The target was the inhibitor I9 domain of cerevisin from Saccharomyces cerevisiae: RYIIVFKRGAPQEEIDFHKENVQQAQLQSVENLSAEDAFFISTKDTSLSTSEAGGIQDSFNIDNLFSGYIGYFTQEIVDLIRQNPLVDFVERDSIVE

The starting design was a 64-residue minibinder: SIDYAAIFRKFVRESGLSIDSAIRIFTHFIAETSRMSEKEFNQKFEFYYNKYRRIALAELARQQ

The site lay mostly on the target's strands, where Ile3, Val5, Phe60, Ile62, Leu65, Phe66, Ile70 and Phe89 formed a hydrophobic surface bordered by charged residues, including Arg1, Asp58, Asp63, Glu91 and Asp93. The binder covered it with two helices and the loop after the second. All structures and effects on binding described here were computed predictions, not measurements. Each design was made from, and compared with, the best one so far, called the template.

## Isoleucine 23 to methionine

Mutating isoleucine 23 to methionine in the binder's second helix was predicted to weaken binding. Isoleucine rested against target Phe66 and Phe89; methionine kept both and also reached Val5. The extra reach may not have repaid the cost of fitting a longer, more flexible chain.

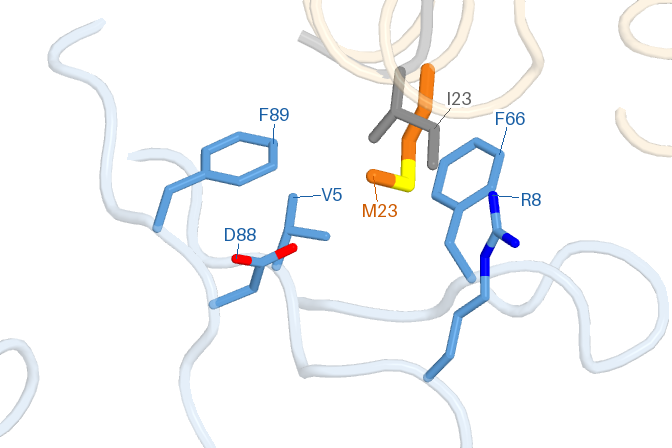
Isoleucine 23 (gray) to methionine (orange), with target Val5, Phe66, Phe89 and neighbors in blue. Only one of the repeated predictions is pictured each time, with dashes for its possible hydrogen bonds; a bond that most other predictions lack is treated as absent in the text.

## Arginine 24 to alanine

The design changing neighboring arginine 24 to alanine came out behind in the prediction. Arginine had lain against target Phe89 and formed a salt bridge with Glu91. Alanine is poorly equipped for either role, although the variant could not be placed reliably enough to confirm this.

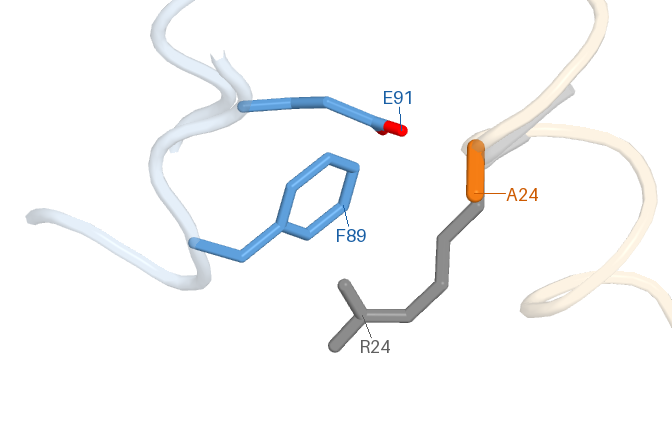
Arginine 24 to alanine, with target Phe89 and Glu91.

## Arginine 24 to lysine

Predicted binding also weakened on changing arginine 24 to lysine. Contact with target Phe89 survived, but the Glu91 salt bridge did not, suggesting that a positive charge alone could not reproduce arginine's reach and geometry.

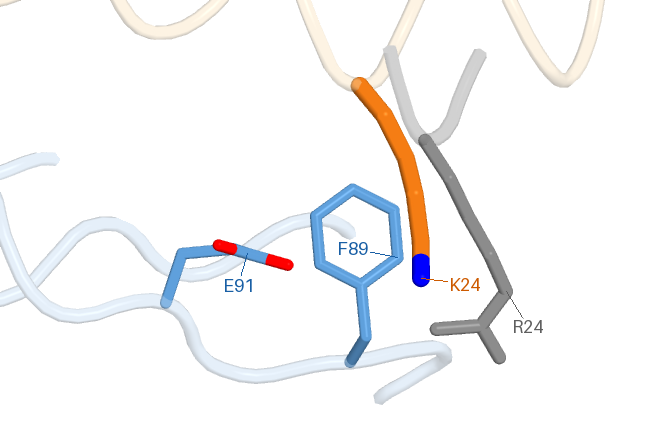
Arginine 24 to lysine, beside target Phe89 and Glu91.

## Phenylalanine 8 to arginine

In the first helix, phenylalanine 8 to arginine fell far behind in the prediction. The ring had nestled among target Ile62, Leu65 and Phe66, hydrophobic surroundings that probably accommodate a charge poorly. No dependable model of the new complex emerged.

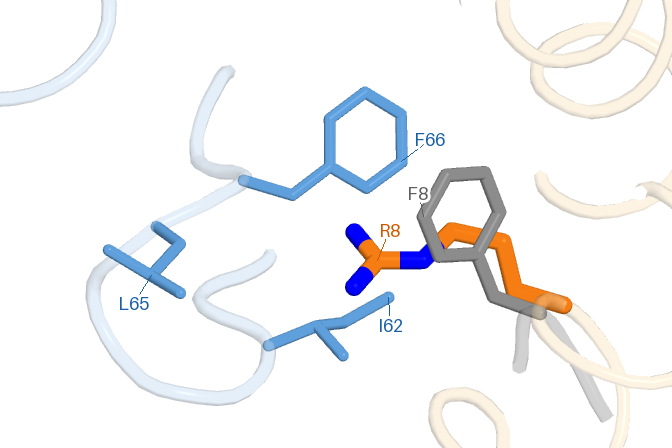
Phenylalanine 8 to arginine, with target Ile62, Leu65 and Phe66.

## Glutamate 32 to alanine

Glutamate 32 to alanine, in the second helix, was predicted to strengthen binding, and this design became the template. Glutamate had only grazed target Arg1 and Ile95, and alanine merely brushed Arg1. The benefit may have been indirect, since binder His28 gained a hydrogen bond to target Asp93.

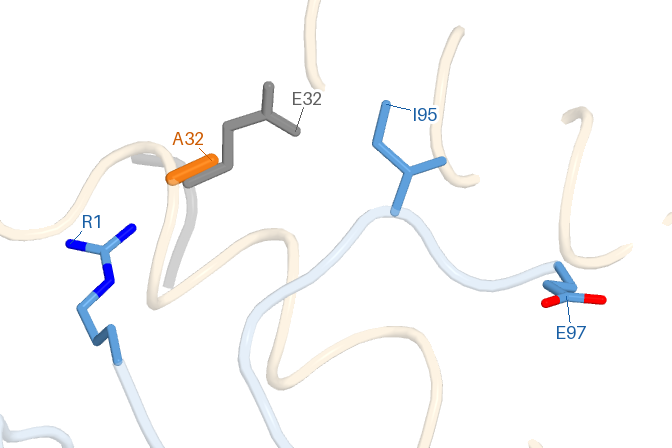
Glutamate 32 to alanine, near target Arg1, Ile95 and Glu97.

## Histidine 28 to tyrosine

The prediction put histidine 28 to tyrosine behind the new template. From the second helix, histidine had hydrogen-bonded to both target Glu91 and Asp93. Tyrosine still touched target Ile3 and Asp93, but bonded only to Glu91 and lost contact with Val96. Histidine's two ring nitrogens probably suited this acidic pair better.

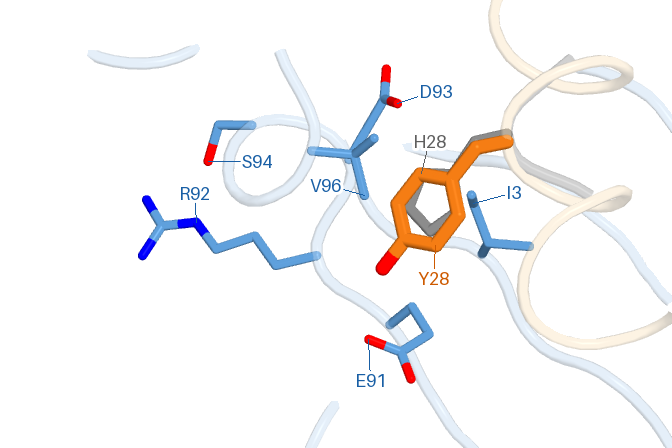
Histidine 28 to tyrosine, with target Ile3, Glu91, Asp93 and Val96.

## Isoleucine 23 to valine

Shortening isoleucine 23 to valine left predicted binding about level, so the template kept isoleucine. Valine preserved the contacts with target Phe66 and Phe89, apparently enough for this position, though binder Ala5 no longer met target Asp63.

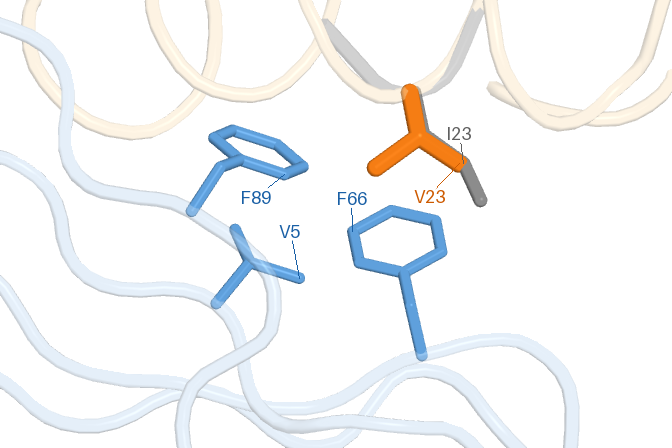
Isoleucine 23 to valine, with target Val5, Phe66 and Phe89.

## Arginine 24 to lysine, with Ala32

On the template carrying Ala32, arginine 24 to lysine made little difference to the prediction and was not retained. Lysine again touched target Phe89 without bridging to Glu91. These contacts did not explain why the same loss mattered less here.

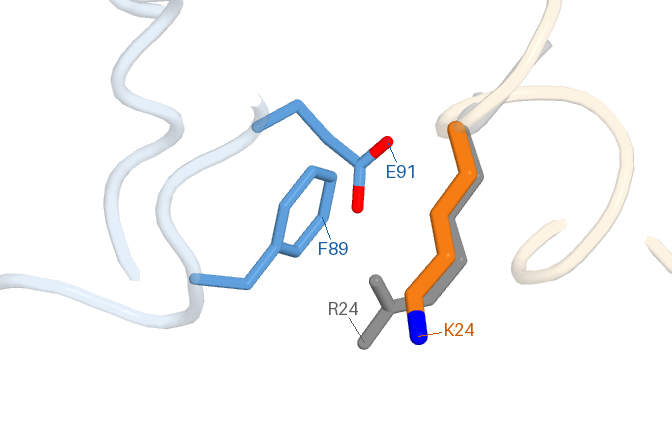
Arginine 24 to lysine, shown with target Phe89 and Glu91.

## Arginine 24 to methionine

Arginine 24 to methionine was predicted to weaken binding greatly. The binder sat differently, with methionine off target Phe89 and only skimming Glu91. Together with the alanine and lysine designs, this suggested that the position needed both length and positive charge.

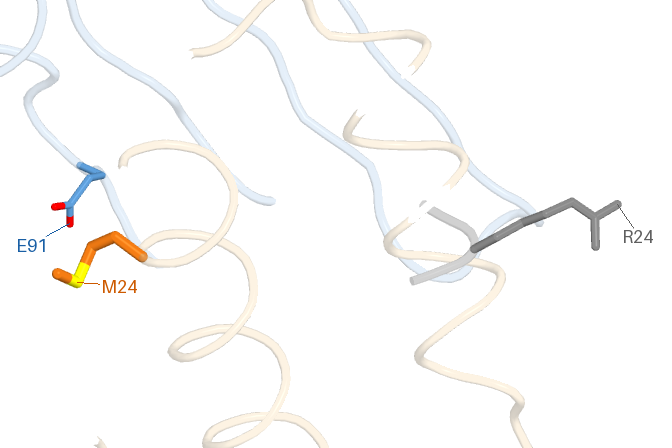
Arginine 24 to methionine near target Glu91, with the template superimposed on the variant.

## Threonine 27 to tryptophan

Enlarging threonine 27 to tryptophan, midway along the second helix, left the design far behind in the prediction. Threonine had fitted against target Ile3, Phe60 and Phe66. The variant's placement was uncertain, but a bulky double ring plausibly had no room there.

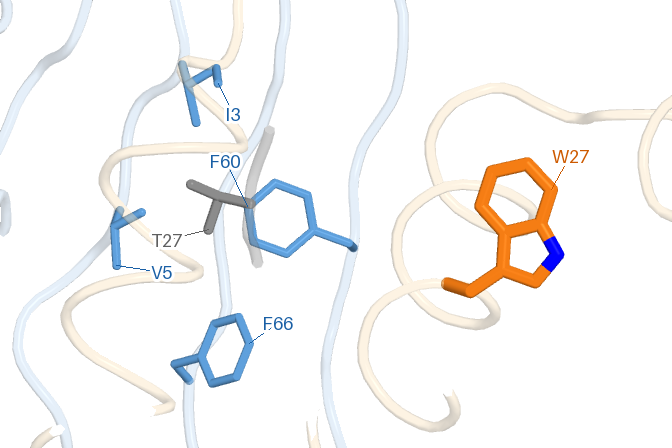
Threonine 27 to tryptophan, overlaid on the template's pose, with target Ile3, Val5, Phe60 and Phe66.

## Serine 34 to histidine

In the binder's loop, serine 34 to histidine weakened predicted binding. Histidine kept serine's hydrogen bond and packing with target Asp58 and added contact with Ile70, so the contacts offered no clear reason for the decline.

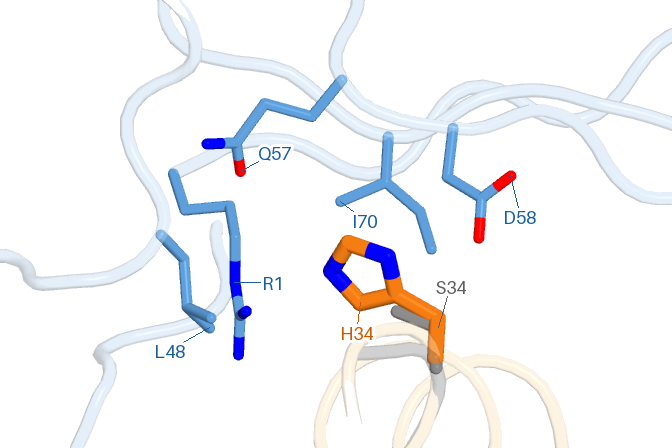
Serine 34 to histidine, with target Gln57, Asp58, Ile70 and neighbors.

## Serine 34 to isoleucine

Serine 34 to isoleucine came out ahead in the prediction and joined Ala32 in the template. Isoleucine gave up the hydrogen bond to target Asp58 while lying against Asp58 and Ile70. Binder Arg35 gained a salt bridge to target Asp58, and binder His28 lost its bond to target Asp93. Since histidine had also reached Ile70, the advantage may have come from a more hydrophobic contact or from freeing the aspartate for arginine.

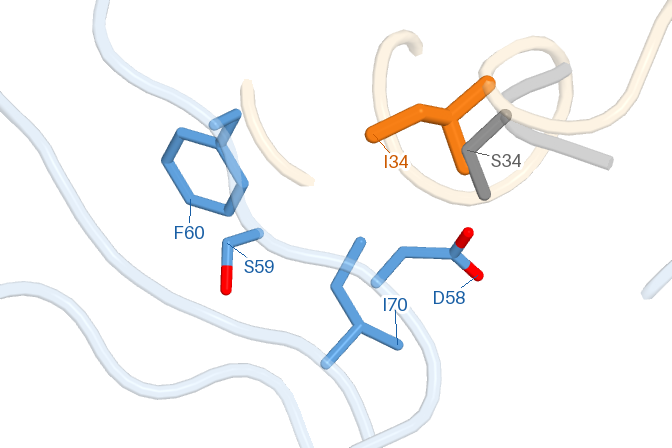
Serine 34 to isoleucine, with target Asp58, Ser59, Phe60 and Ile70.

## Tyrosine 4 to phenylalanine

Predicted binding weakened sharply with tyrosine 4 to phenylalanine in the first helix. Tyrosine had leaned on target Ile62, whereas phenylalanine found no consistent partner and the binder adopted another orientation. No hydrogen bond to the target had been evident for the hydroxyl, leaving the size of the effect unexplained.

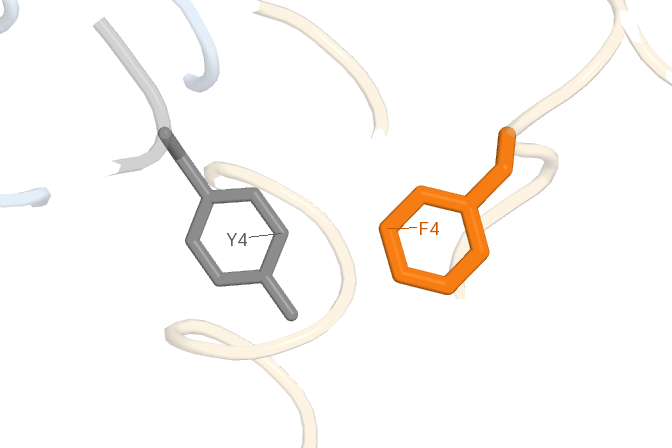
Tyrosine 4 to phenylalanine, with the template superimposed on the variant.

## Aspartate 20 to leucine

Aspartate 20 to leucine, early in the second helix, came out behind in the prediction. A salt bridge to target Arg8 disappeared, and leucine made no lasting contact in its place. A new hydrogen bond from binder Arg35 to the backbone of target Gln57 apparently did not compensate.

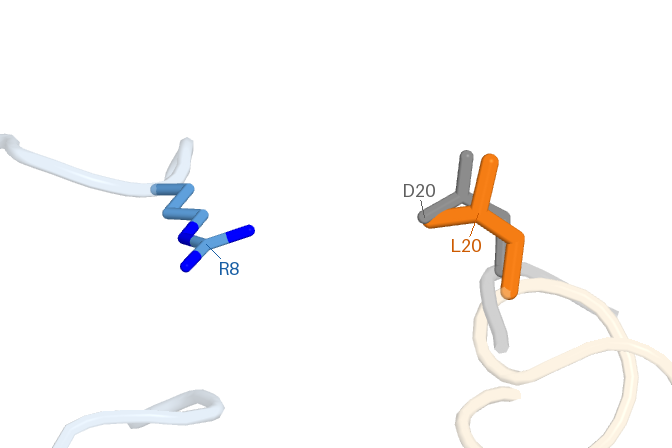
Aspartate 20 to leucine, beside target Arg8.

## Isoleucine 19 to glutamate

Next door, isoleucine 19 to glutamate roughly tied with the template in the prediction and was not carried forward. Glutamate turned a glancing contact with target Arg8 into a salt bridge. Perhaps the cost of shedding water offset the attraction.

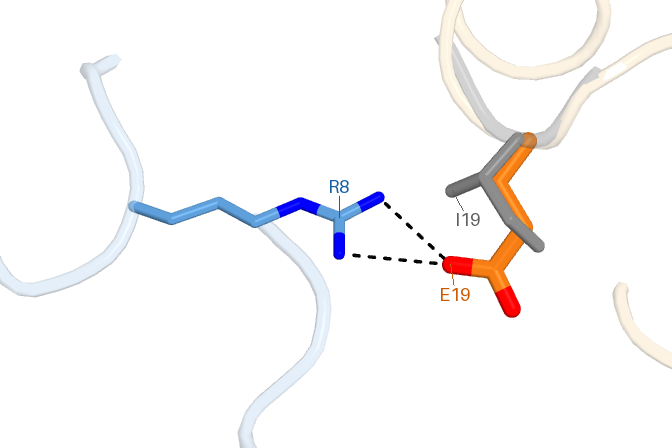
Isoleucine 19 to glutamate, beside target Arg8.

## Isoleucine 23 to phenylalanine

Weaker binding was predicted for isoleucine 23 to phenylalanine. The ring kept target Phe66 but traded Phe89 for Val5 and Phe60. Although some contacts formed elsewhere, binder Ala5, Phe8 and Thr27 lost theirs with target Asp63, Leu65 and Phe60, respectively. As with methionine, a longer side chain seemed to fit less well.

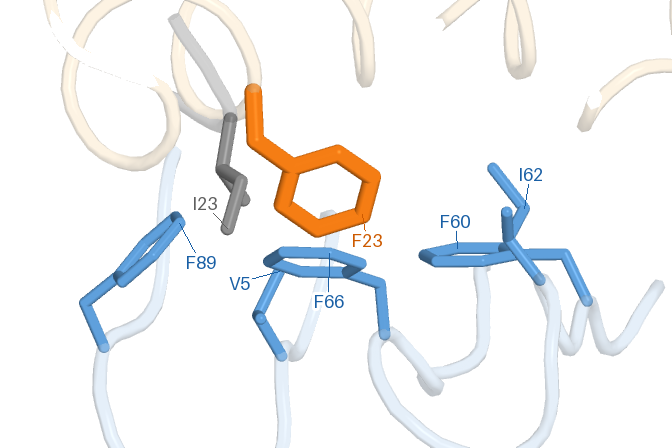
Isoleucine 23 to phenylalanine, with target Val5, Phe60, Ile62, Phe66 and Phe89.

## Threonine 27 to proline

Mutating threonine 27 to proline put the design far behind in the prediction. In this template threonine touched target Val5, Phe60 and Phe66; the variant gave no trustworthy binding arrangement. Proline lacks a backbone amide hydrogen and probably disrupted the helix.

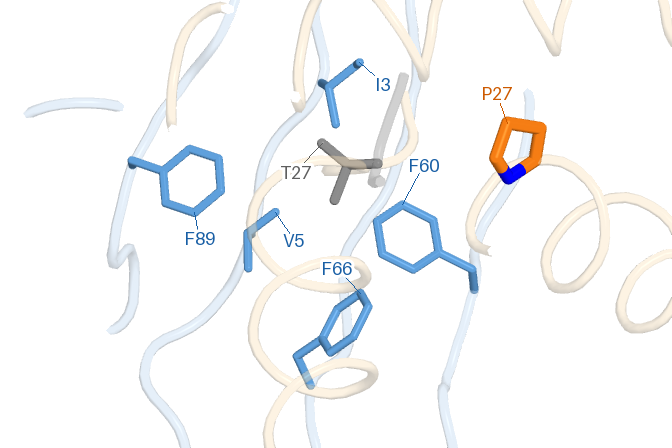
Threonine 27 to proline, overlaid on the template's pose, with target Ile3, Val5, Phe60, Phe66 and Phe89.

## Threonine 27 to valine

Threonine 27 to valine strengthened predicted binding and was kept. Valine retained target Phe60 and Phe66 and touched Ile3 in place of Val5, while binder His28 regained its hydrogen bond to target Asp93. Exchanging a hydroxyl for a methyl preserved the branched shape and likely matched the hydrophobic surface better.

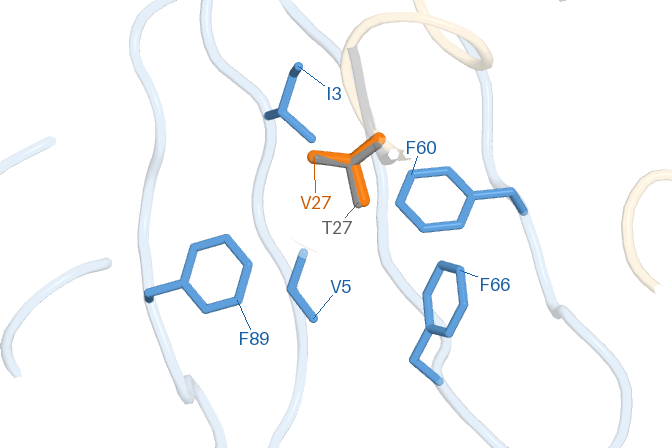
Threonine 27 to valine, with target Ile3, Val5, Phe60, Phe66 and Phe89.

## What the target wants

The best design combined Val27, Ala32 and Ile34, and came out far ahead of the start in the prediction, with a confidently modelled interface.

Its sequence was: SIDYAAIFRKFVRESGLSIDSAIRIFVHFIAATIRMSEKEFNQKFEFYYNKYRRIALAELARQQ

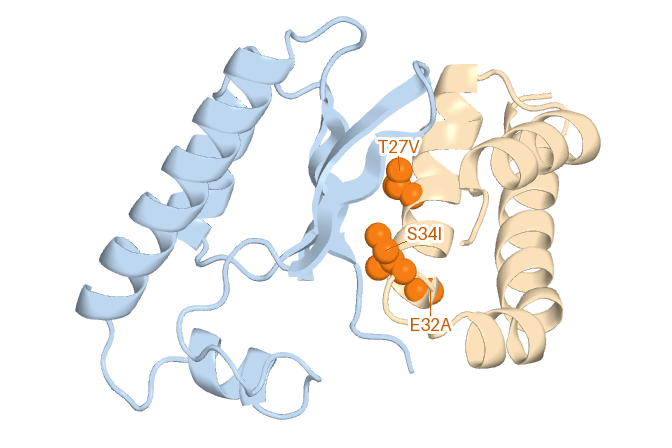
The final complex, with the target pale blue, the binder pale orange and the side chains that differ from the start as orange spheres.

The predictions favored a closely fitted hydrophobic center. Binder Phe8, Ile23, Val27 and Ile30 gathered around target Phe66, while binder Ala31 met target Ile3 and Ile70. Compact, branched side chains did best at binder positions 23 (isoleucine or valine) and 27 (valine).

Around that center, they favored tyrosine at binder position 4, histidine at 28 facing target Glu91 and Asp93, and a long, positive side chain at 24, with arginine more dependable than lysine. Alanine was preferred to glutamate at 32, and isoleucine to serine or histidine at 34. Binder Arg9 and Arg35 paired with target Asp63 and Asp58, but neither was varied. Binder Asp20 was preferred to leucine, although its salt bridge was not evident in the final model.

The predictions argued most strongly against arginine at binder position 8, tryptophan or proline at 27, methionine at 24 and removing the hydroxyl at 4. They also disfavored longer side chains at 23, where reaching more of the target did not give a better design.